# Side-chain edits in a nanobody directed at ThiS

On the thiamine biosynthesis protein ThiS, the nanobody covers a patch of strands and adjoining loops where acidic side chains lie beside exposed hydrophobic ones. All structures and binding outcomes described here are computed, with no experimental measurement behind them.

Target sequence: MIDLIVNGKPRQAGDNTSLEAYLMTIDVDLKFVAVGYNGEVIQKQNFSKIKLSDGDLLEIVRPVGGGLDLICHQILN

Starting nanobody, numbered sequentially along the chain: QLQLVESGGGLVQAGGSMRLSCAASRNGDFGWVGWHRQAPGKQRELVAKIFDGKPSYADSVKGRFTISRDNTKNTVYLQMNSLKVEDTAVYYCAASDVRTGRKYWGQGTQVTVSS

Here is the predicted structure of the unmutated complex.
Amino acid sequence: MIDLIVNGKPRQAGDNTSLEAYLMTIDVDLKFVAVGYNGEVIQKQNFSKIKLSDGDLLEIVRPVGGGLDLICHQILN
Amino acid sequence: QLQLVESGGGLVQAGGSMRLSCAASRNGDFGWVGWHRQAPGKQRELVAKIFDGKPSYADSVKGRFTISRDNTKNTVYLQMNSLKVEDTAVYYCAASDVRTGRKYWGQGTQVTVSS
């Protein structure tokens, strides 16, 4: 089991879990989700390329009102 | 800059005990701390970790090794009992910053268990 911090809370995932696989387990719509991985915003085509490790920080945000505008505002602020 | 420094390694006979220490050079907000090891010719493997105050261990060391931390000293410990020749490795301390996810590694300390 690997230990993650997701939106400020402790979470666990199986060994060798990709970011994409993890997102599928938490019932988010991958078409509309925005993901920060250790401070870097990850584009959807790269979700499967990220292998999660112990101590990784995920910030998972569902857009409100139409996409990524809220995420960009929060990151910049 | 933040550094992790391991100490306490050395030579020990099989069946013996040894305690490793890992000190942070500055106070850090570490939500995850752990010990890895790398035996000659093998990949680095996790030995023990503490996350959210909860320790966990690799199967190969359960019941023999104990990880602990002293937050007042910014120090993580690995107590190793009933040592086996197979425990011979370089032991690395690691920690992750809770705010950034940045991981820090020590330089390693050699543990050699002789029969």

In the starting model, binder K49 forms salt bridges with target D3 and D54, and binder W32 and K103 hydrogen-bond to D54. Binder F51, D52 and V98 cover the region around target I5 and P10. Each candidate edits the current lead, initially this design, and is compared with it.

## 1. Position 99

R to K at position 99 is predicted to be tolerated, without displacing the current lead. Both CDR3 side chains only graze target L57, and the positive charge is conserved.

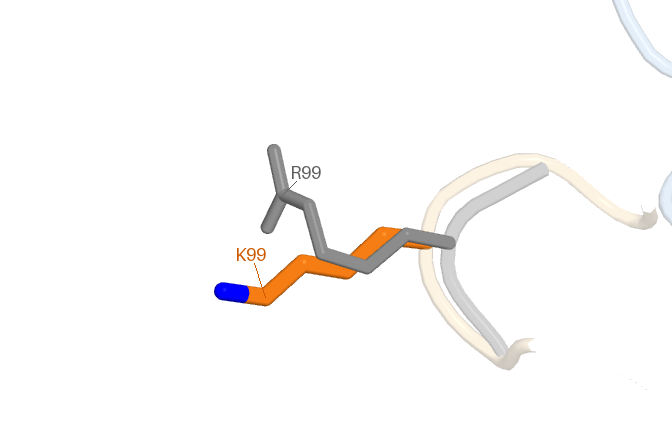
R to K at position 99, old side chain gray and new orange, with no target residue (blue in other close-ups) near enough to draw. The close-ups each come from a single predicted structure, whose polar contacts are dashed; the text counts only contacts that most of the models share.

## 2. Position 51

With F to D at position 51, predicted affinity decreases sharply. In CDR2, F51 rests against target D3, I5 and P10, whereas the candidate cannot be placed reliably. Aspartate probably sacrifices hydrophobic contact while bringing a like charge toward D3.

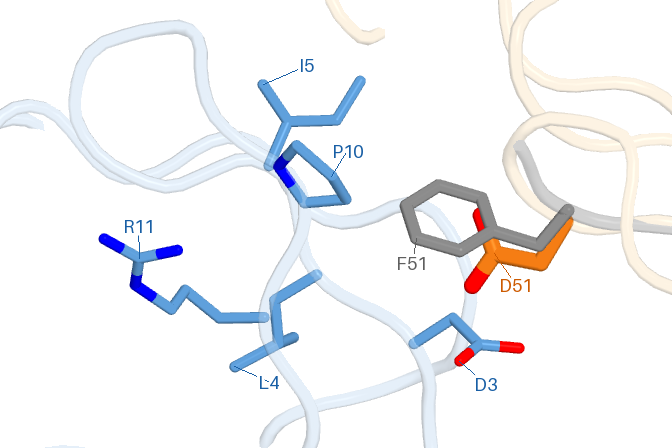
F to D at position 51, overlaid on the earlier pose beside target D3, I5 and P10.

## 3. Positions 96 and 100

S to F at position 96 with T to F at position 100 is strongly disfavored by the calculation. Binder S96 sits against target G55, and T100 skims target N38, G39 and L57. No dependable complex emerges. The rings may crowd CDR3, but their effects cannot be separated.

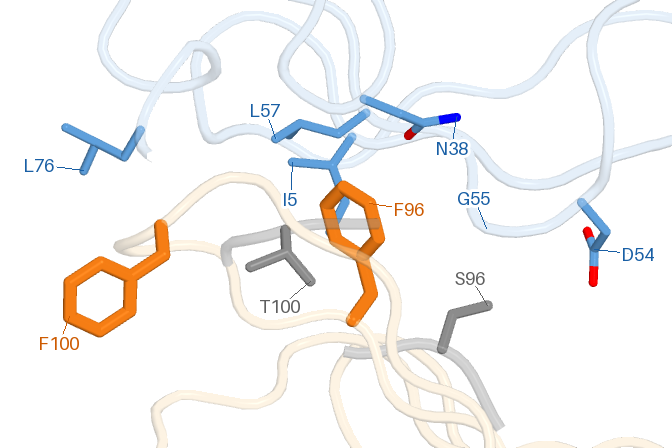
S to F at position 96 and T to F at position 100, near target N38, G55 and L57.

## 4. Position 32

W to R at position 32 is predicted to be damaging. The CDR1 tryptophan hydrogen-bonds to target D54 and lies against D54 and G55; with arginine, the binding geometry is uncertain. A complementary charge apparently cannot replace the broad indole ring.

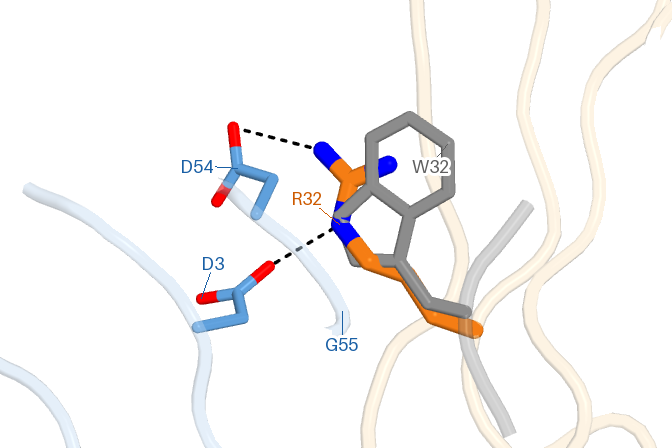
W to R at position 32, with target D3, D54 and G55.

## 5. Positions 32 and 103

When W to H at position 32 accompanies K to H at position 103, predicted affinity decreases. Both original residues hydrogen-bond to target D54, the lysine to its backbone. Shorter histidines may fail to reach, although the modelled complex is unreliable and neither edit is isolated.

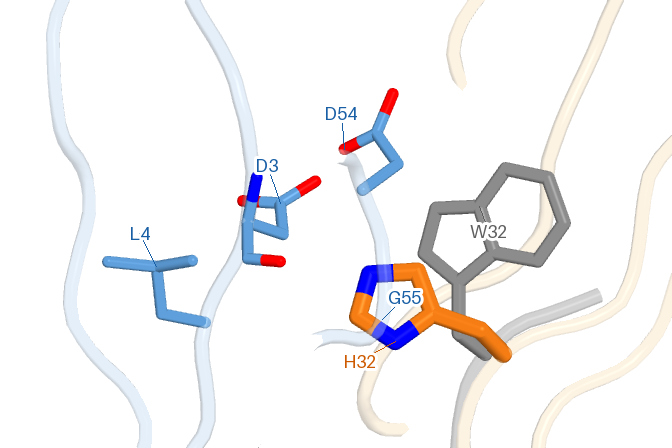
W to H at position 32, near target D3, D54 and G55.

## 6. Position 32

W to K at position 32 is heavily disfavored by the calculation. No trustworthy arrangement replaces the tryptophan's contacts with target D54 and G55. Together with the arginine and histidine candidates, this suggests that a large, flat side chain matters more here than charge.

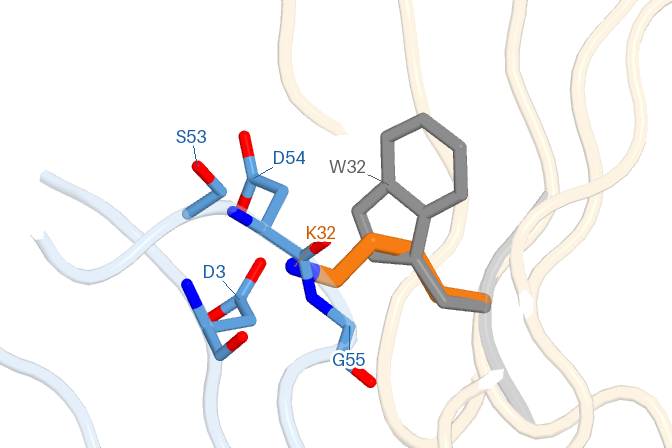
W to K at position 32, superimposed on the earlier pose near target D54 and G55.

## 7. Position 99

R to W at position 99 decreases predicted affinity. The arginine only brushes target L57, yet the candidate has no well-defined placement. The contacts do not explain this loss.

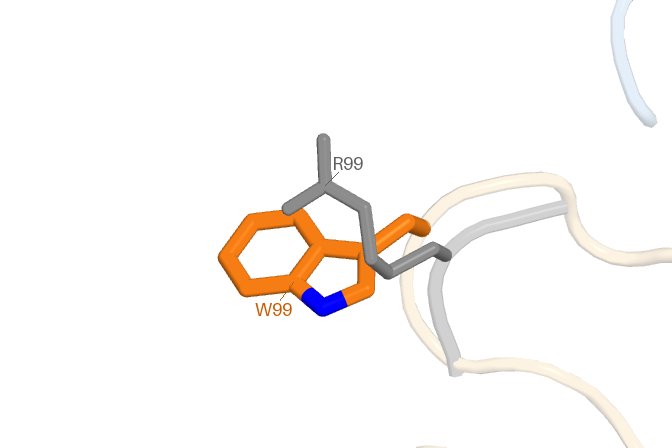
R to W at position 99, with no target residue close enough to draw.

## 8. Position 96

S to E at position 96 is predicted to be severely damaging. Serine fits against target G55, between the acidic D54 and D56, while glutamate leaves the complex poorly defined. Added bulk could explain both this result and the earlier one involving phenylalanine, with charge repulsion a possible further cost.

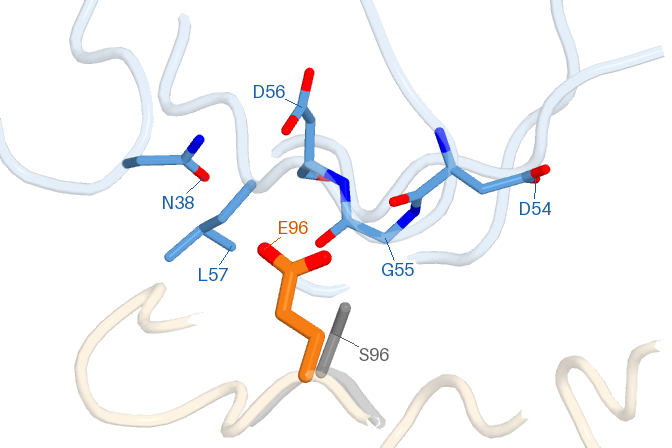
S to E at position 96, overlaid on the earlier pose beside target D54, G55 and D56.

## 9. Position 102

After R to K at position 102, predicted affinity is essentially unchanged, and the current lead stands. Neither CDR3 residue keeps a steady contact with the target.

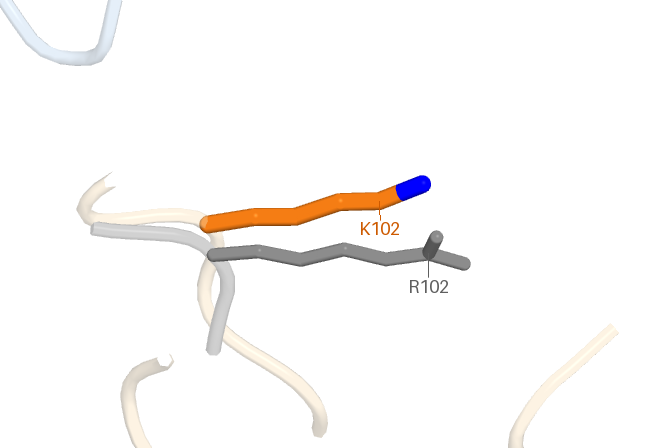
R to K at position 102, with no target residue within drawing distance.

## 10. Positions 51 and 98

Combining F to N at position 51 with V to A at position 98 greatly decreases predicted affinity. Both original residues touch target I5, and F51 also meets target D3 and P10. The candidate's placement is uncertain. Reduced hydrophobic cover is a plausible cause, though each edit's share is unknown.

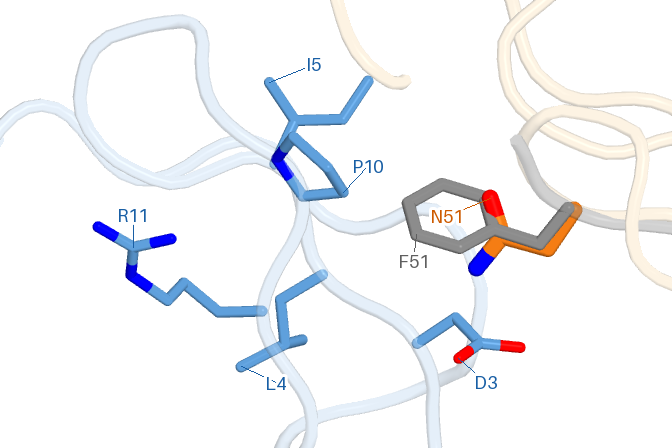
F to N at position 51, laid onto the earlier pose near target D3, I5 and P10.

## 11. Position 49

K to F at position 49 is predicted to be highly damaging. The CDR2 lysine pairs with target D3 and D54 and hydrogen-bonds to the backbone of target M1. Phenylalanine offers neither charge nor a side-chain donor, which probably explains why no convincing complex results.

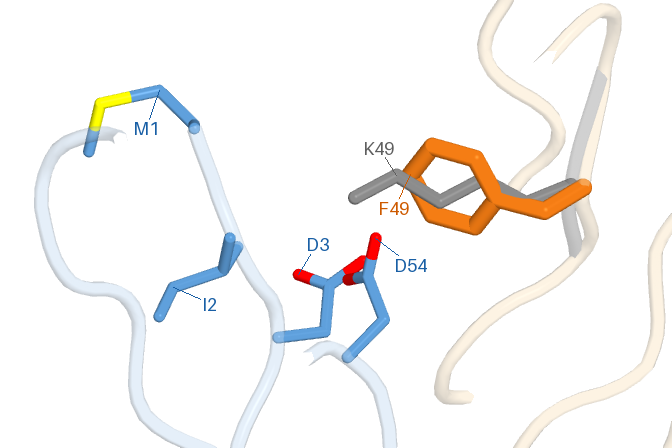
K to F at position 49, overlaid on the earlier pose with target M1, D3 and D54.

## 12. Position 101

G to W at position 101 is strongly favored by the calculation, and the candidate becomes the current lead. Glycine only skims target N38, G55 and L57. Tryptophan lies against target L57 and E59, and its backbone hydrogen-bonds to that of target G39.

The binder also shifts. Its L46 meets target D54, its F51 reaches target L4, and its S96 trades packing against target G55 for a hydrogen bond to that backbone. Binder K49 loses its bond to target M1. The gain may reflect both the ring's added surface and this repositioning.

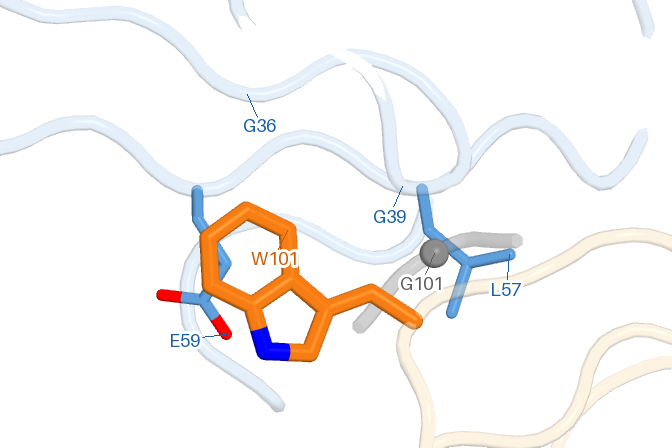
G to W at position 101, with the old binder laid onto the new pose near target G39, L57 and E59.

## 13. Position 51

F to I at position 51 is predicted to be tolerated, but this candidate is not carried forward. Isoleucine keeps contact with target D3 and P10 while giving up L4 and I5. Hydrophobic character therefore seems sufficient without an aromatic ring.

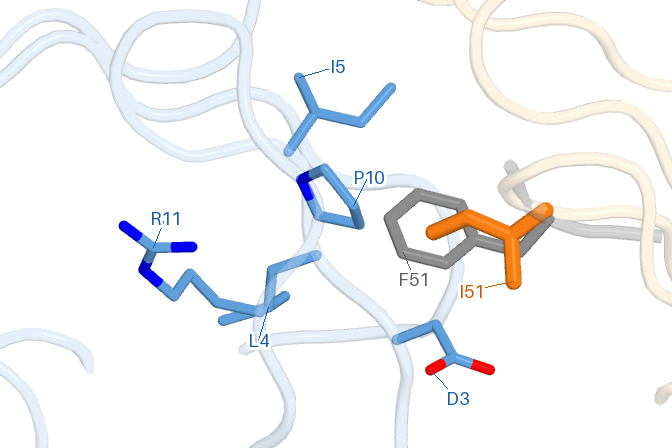
F to I at position 51, with target D3, L4, I5 and P10.

## 14. Position 103

With K to L at position 103, predicted affinity decreases steeply. In the current lead, lysine forms a salt bridge with target D56, hydrogen-bonds to the D54 backbone and touches G55. Leucine yields no reliable complex, plausibly because its shorter, nonpolar side chain cannot supply those polar interactions.

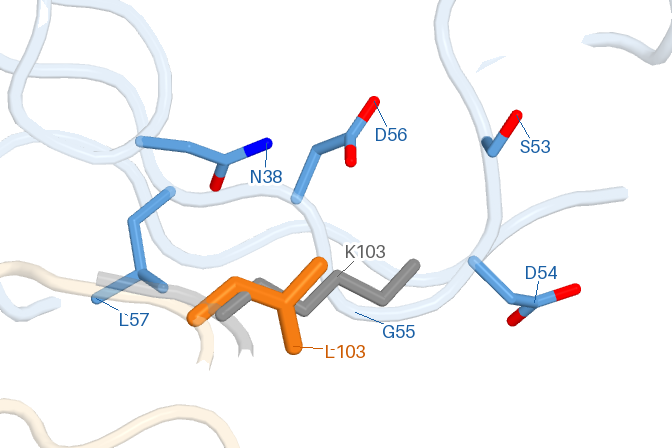
K to L at position 103, beside target D54, G55 and D56.

## 15. Position 98

V to I at position 98 is neither favored nor disfavored by the calculation, so valine stays. Both branched side chains rest against target I5, and the extra carbon finds no new partner.

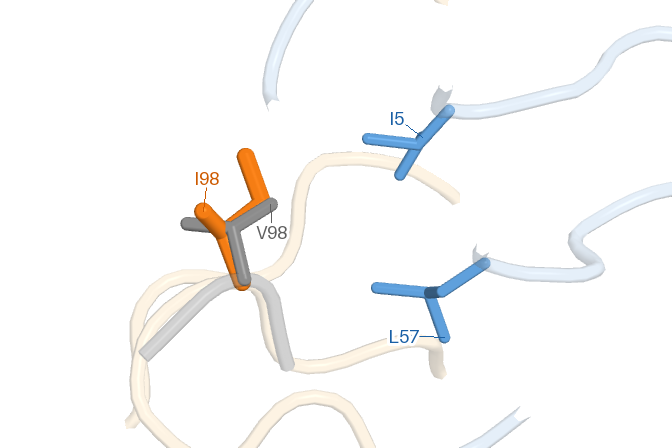
V to I at position 98, with target I5 and L57.

## 16. Position 103

K to R at position 103 is predicted to be advantageous and joins W101 in the current lead. Arginine preserves the lysine's interactions with target D54, G55 and D56 and also reaches target N38. Elsewhere, binder W101 gains contact with target I75. The broader guanidinium group probably covers more of the loop surface while retaining the charge.

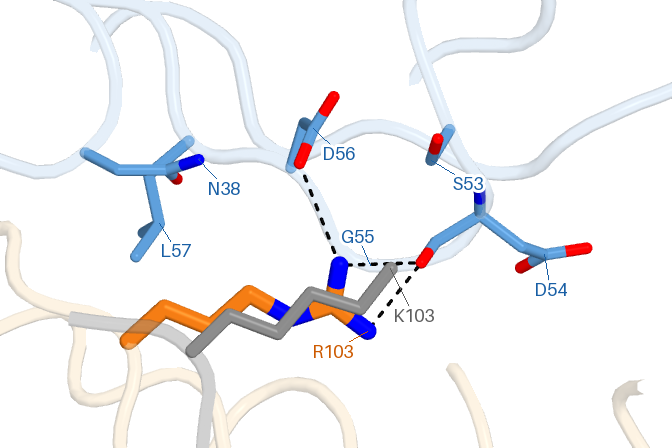
K to R at position 103, among target N38, D54, G55 and D56.

## 17. Positions 101 and 103

W to S at position 101 together with R to S at position 103 causes a large decrease in predicted affinity. Binder W101 engages target G39, E59, Q74 and I75, while R103 holds target N38 and the loop from D54 to D56. The candidate has no dependable binding geometry. Serines are probably too small to span these surfaces, though the loss cannot be apportioned.

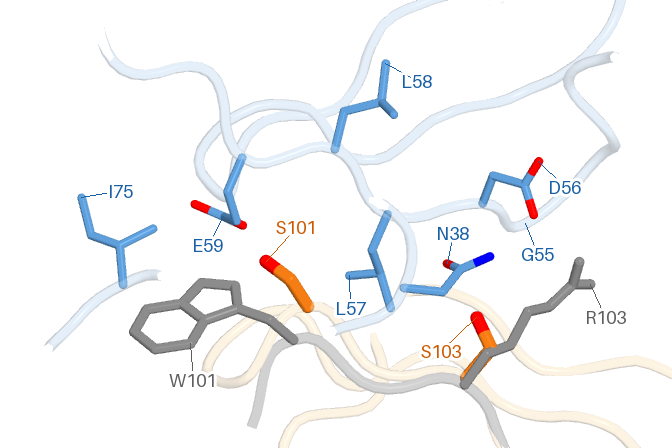
W to S at position 101 and R to S at position 103, overlaid on the earlier pose near target D56, E59 and I75.

## 18. Positions 31 and 51

G to L at position 31 with F to I at position 51 increases predicted affinity, and both edits enter the current lead. In CDR1, leucine settles against target I5, which glycine hardly reaches. Isoleucine retains target D3 and P10 but loses L4. Its neutral result alone points toward leucine as the source of the gain, although that comparison comes from an earlier lead.

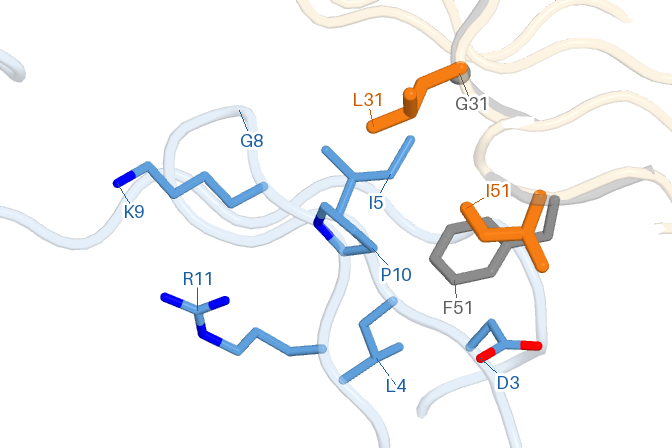
G to L at position 31 and F to I at position 51, with target D3, I5 and P10.

## 19. Position 51

I to Y at position 51 leaves predicted affinity about level, and isoleucine remains. Tyrosine keeps target D3 and P10, touches L4, and hydrogen-bonds to the backbones of target L4 and R11. Binder L31 gains target P10, while R103 loses a hydrogen bond to the backbone of target G55. The added contacts bring no clear net benefit.

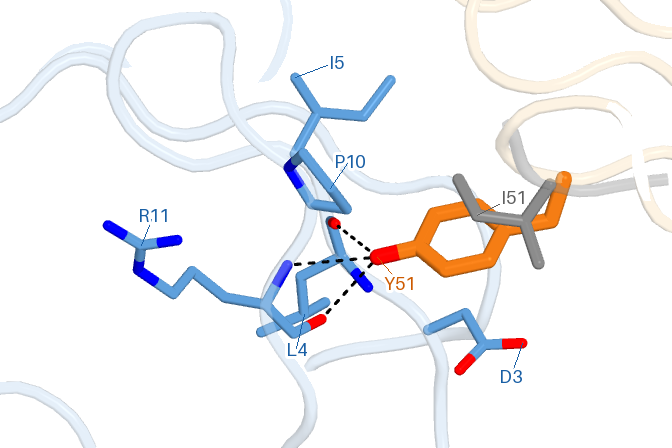
I to Y at position 51, beside target D3, L4, P10 and R11.

## The resulting design and the target's preferences

Candidate 18 is the best overall, with predicted affinity far above the start and a confidently modelled interface. It carries G to L at position 31, F to I at position 51, G to W at position 101 and K to R at position 103.

Final sequence: QLQLVESGGGLVQAGGSMRLSCAASRNGDFLWVGWHRQAPGKQRELVAKIIDGKPSYADSVKGRFTISRDNTKNTVYLQMNSLKVEDTAVYYCAASDVRTWRRYWGQGTQVTVSS

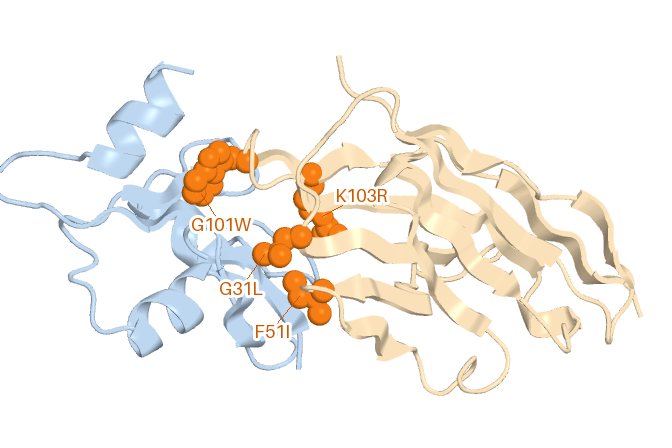
The whole final complex, with the target pale blue, the binder pale orange and side chains that differ from the start as orange spheres.

The predictions favor positive charge at particular binder positions: lysine at 49 for target D3 and D54, and arginine ahead of lysine at 103 for target D56 and the neighboring backbone. They favor tryptophan at 32, over target D54 and G55, and at 101, where it finally lies against target N7, L58, E59 and Q74. Around target I5 and P10, they prefer hydrophobic cover from leucine at 31, valine or isoleucine at 98, and isoleucine, phenylalanine or tyrosine at 51. A small serine suits position 96, beside target G55.

The calculations argue against acidic residues at 51 or 96, nonpolar replacements at 49 or 103, and tryptophan at 99. Despite the acidic surface, they also disfavor exchanging binder W32 for a basic residue.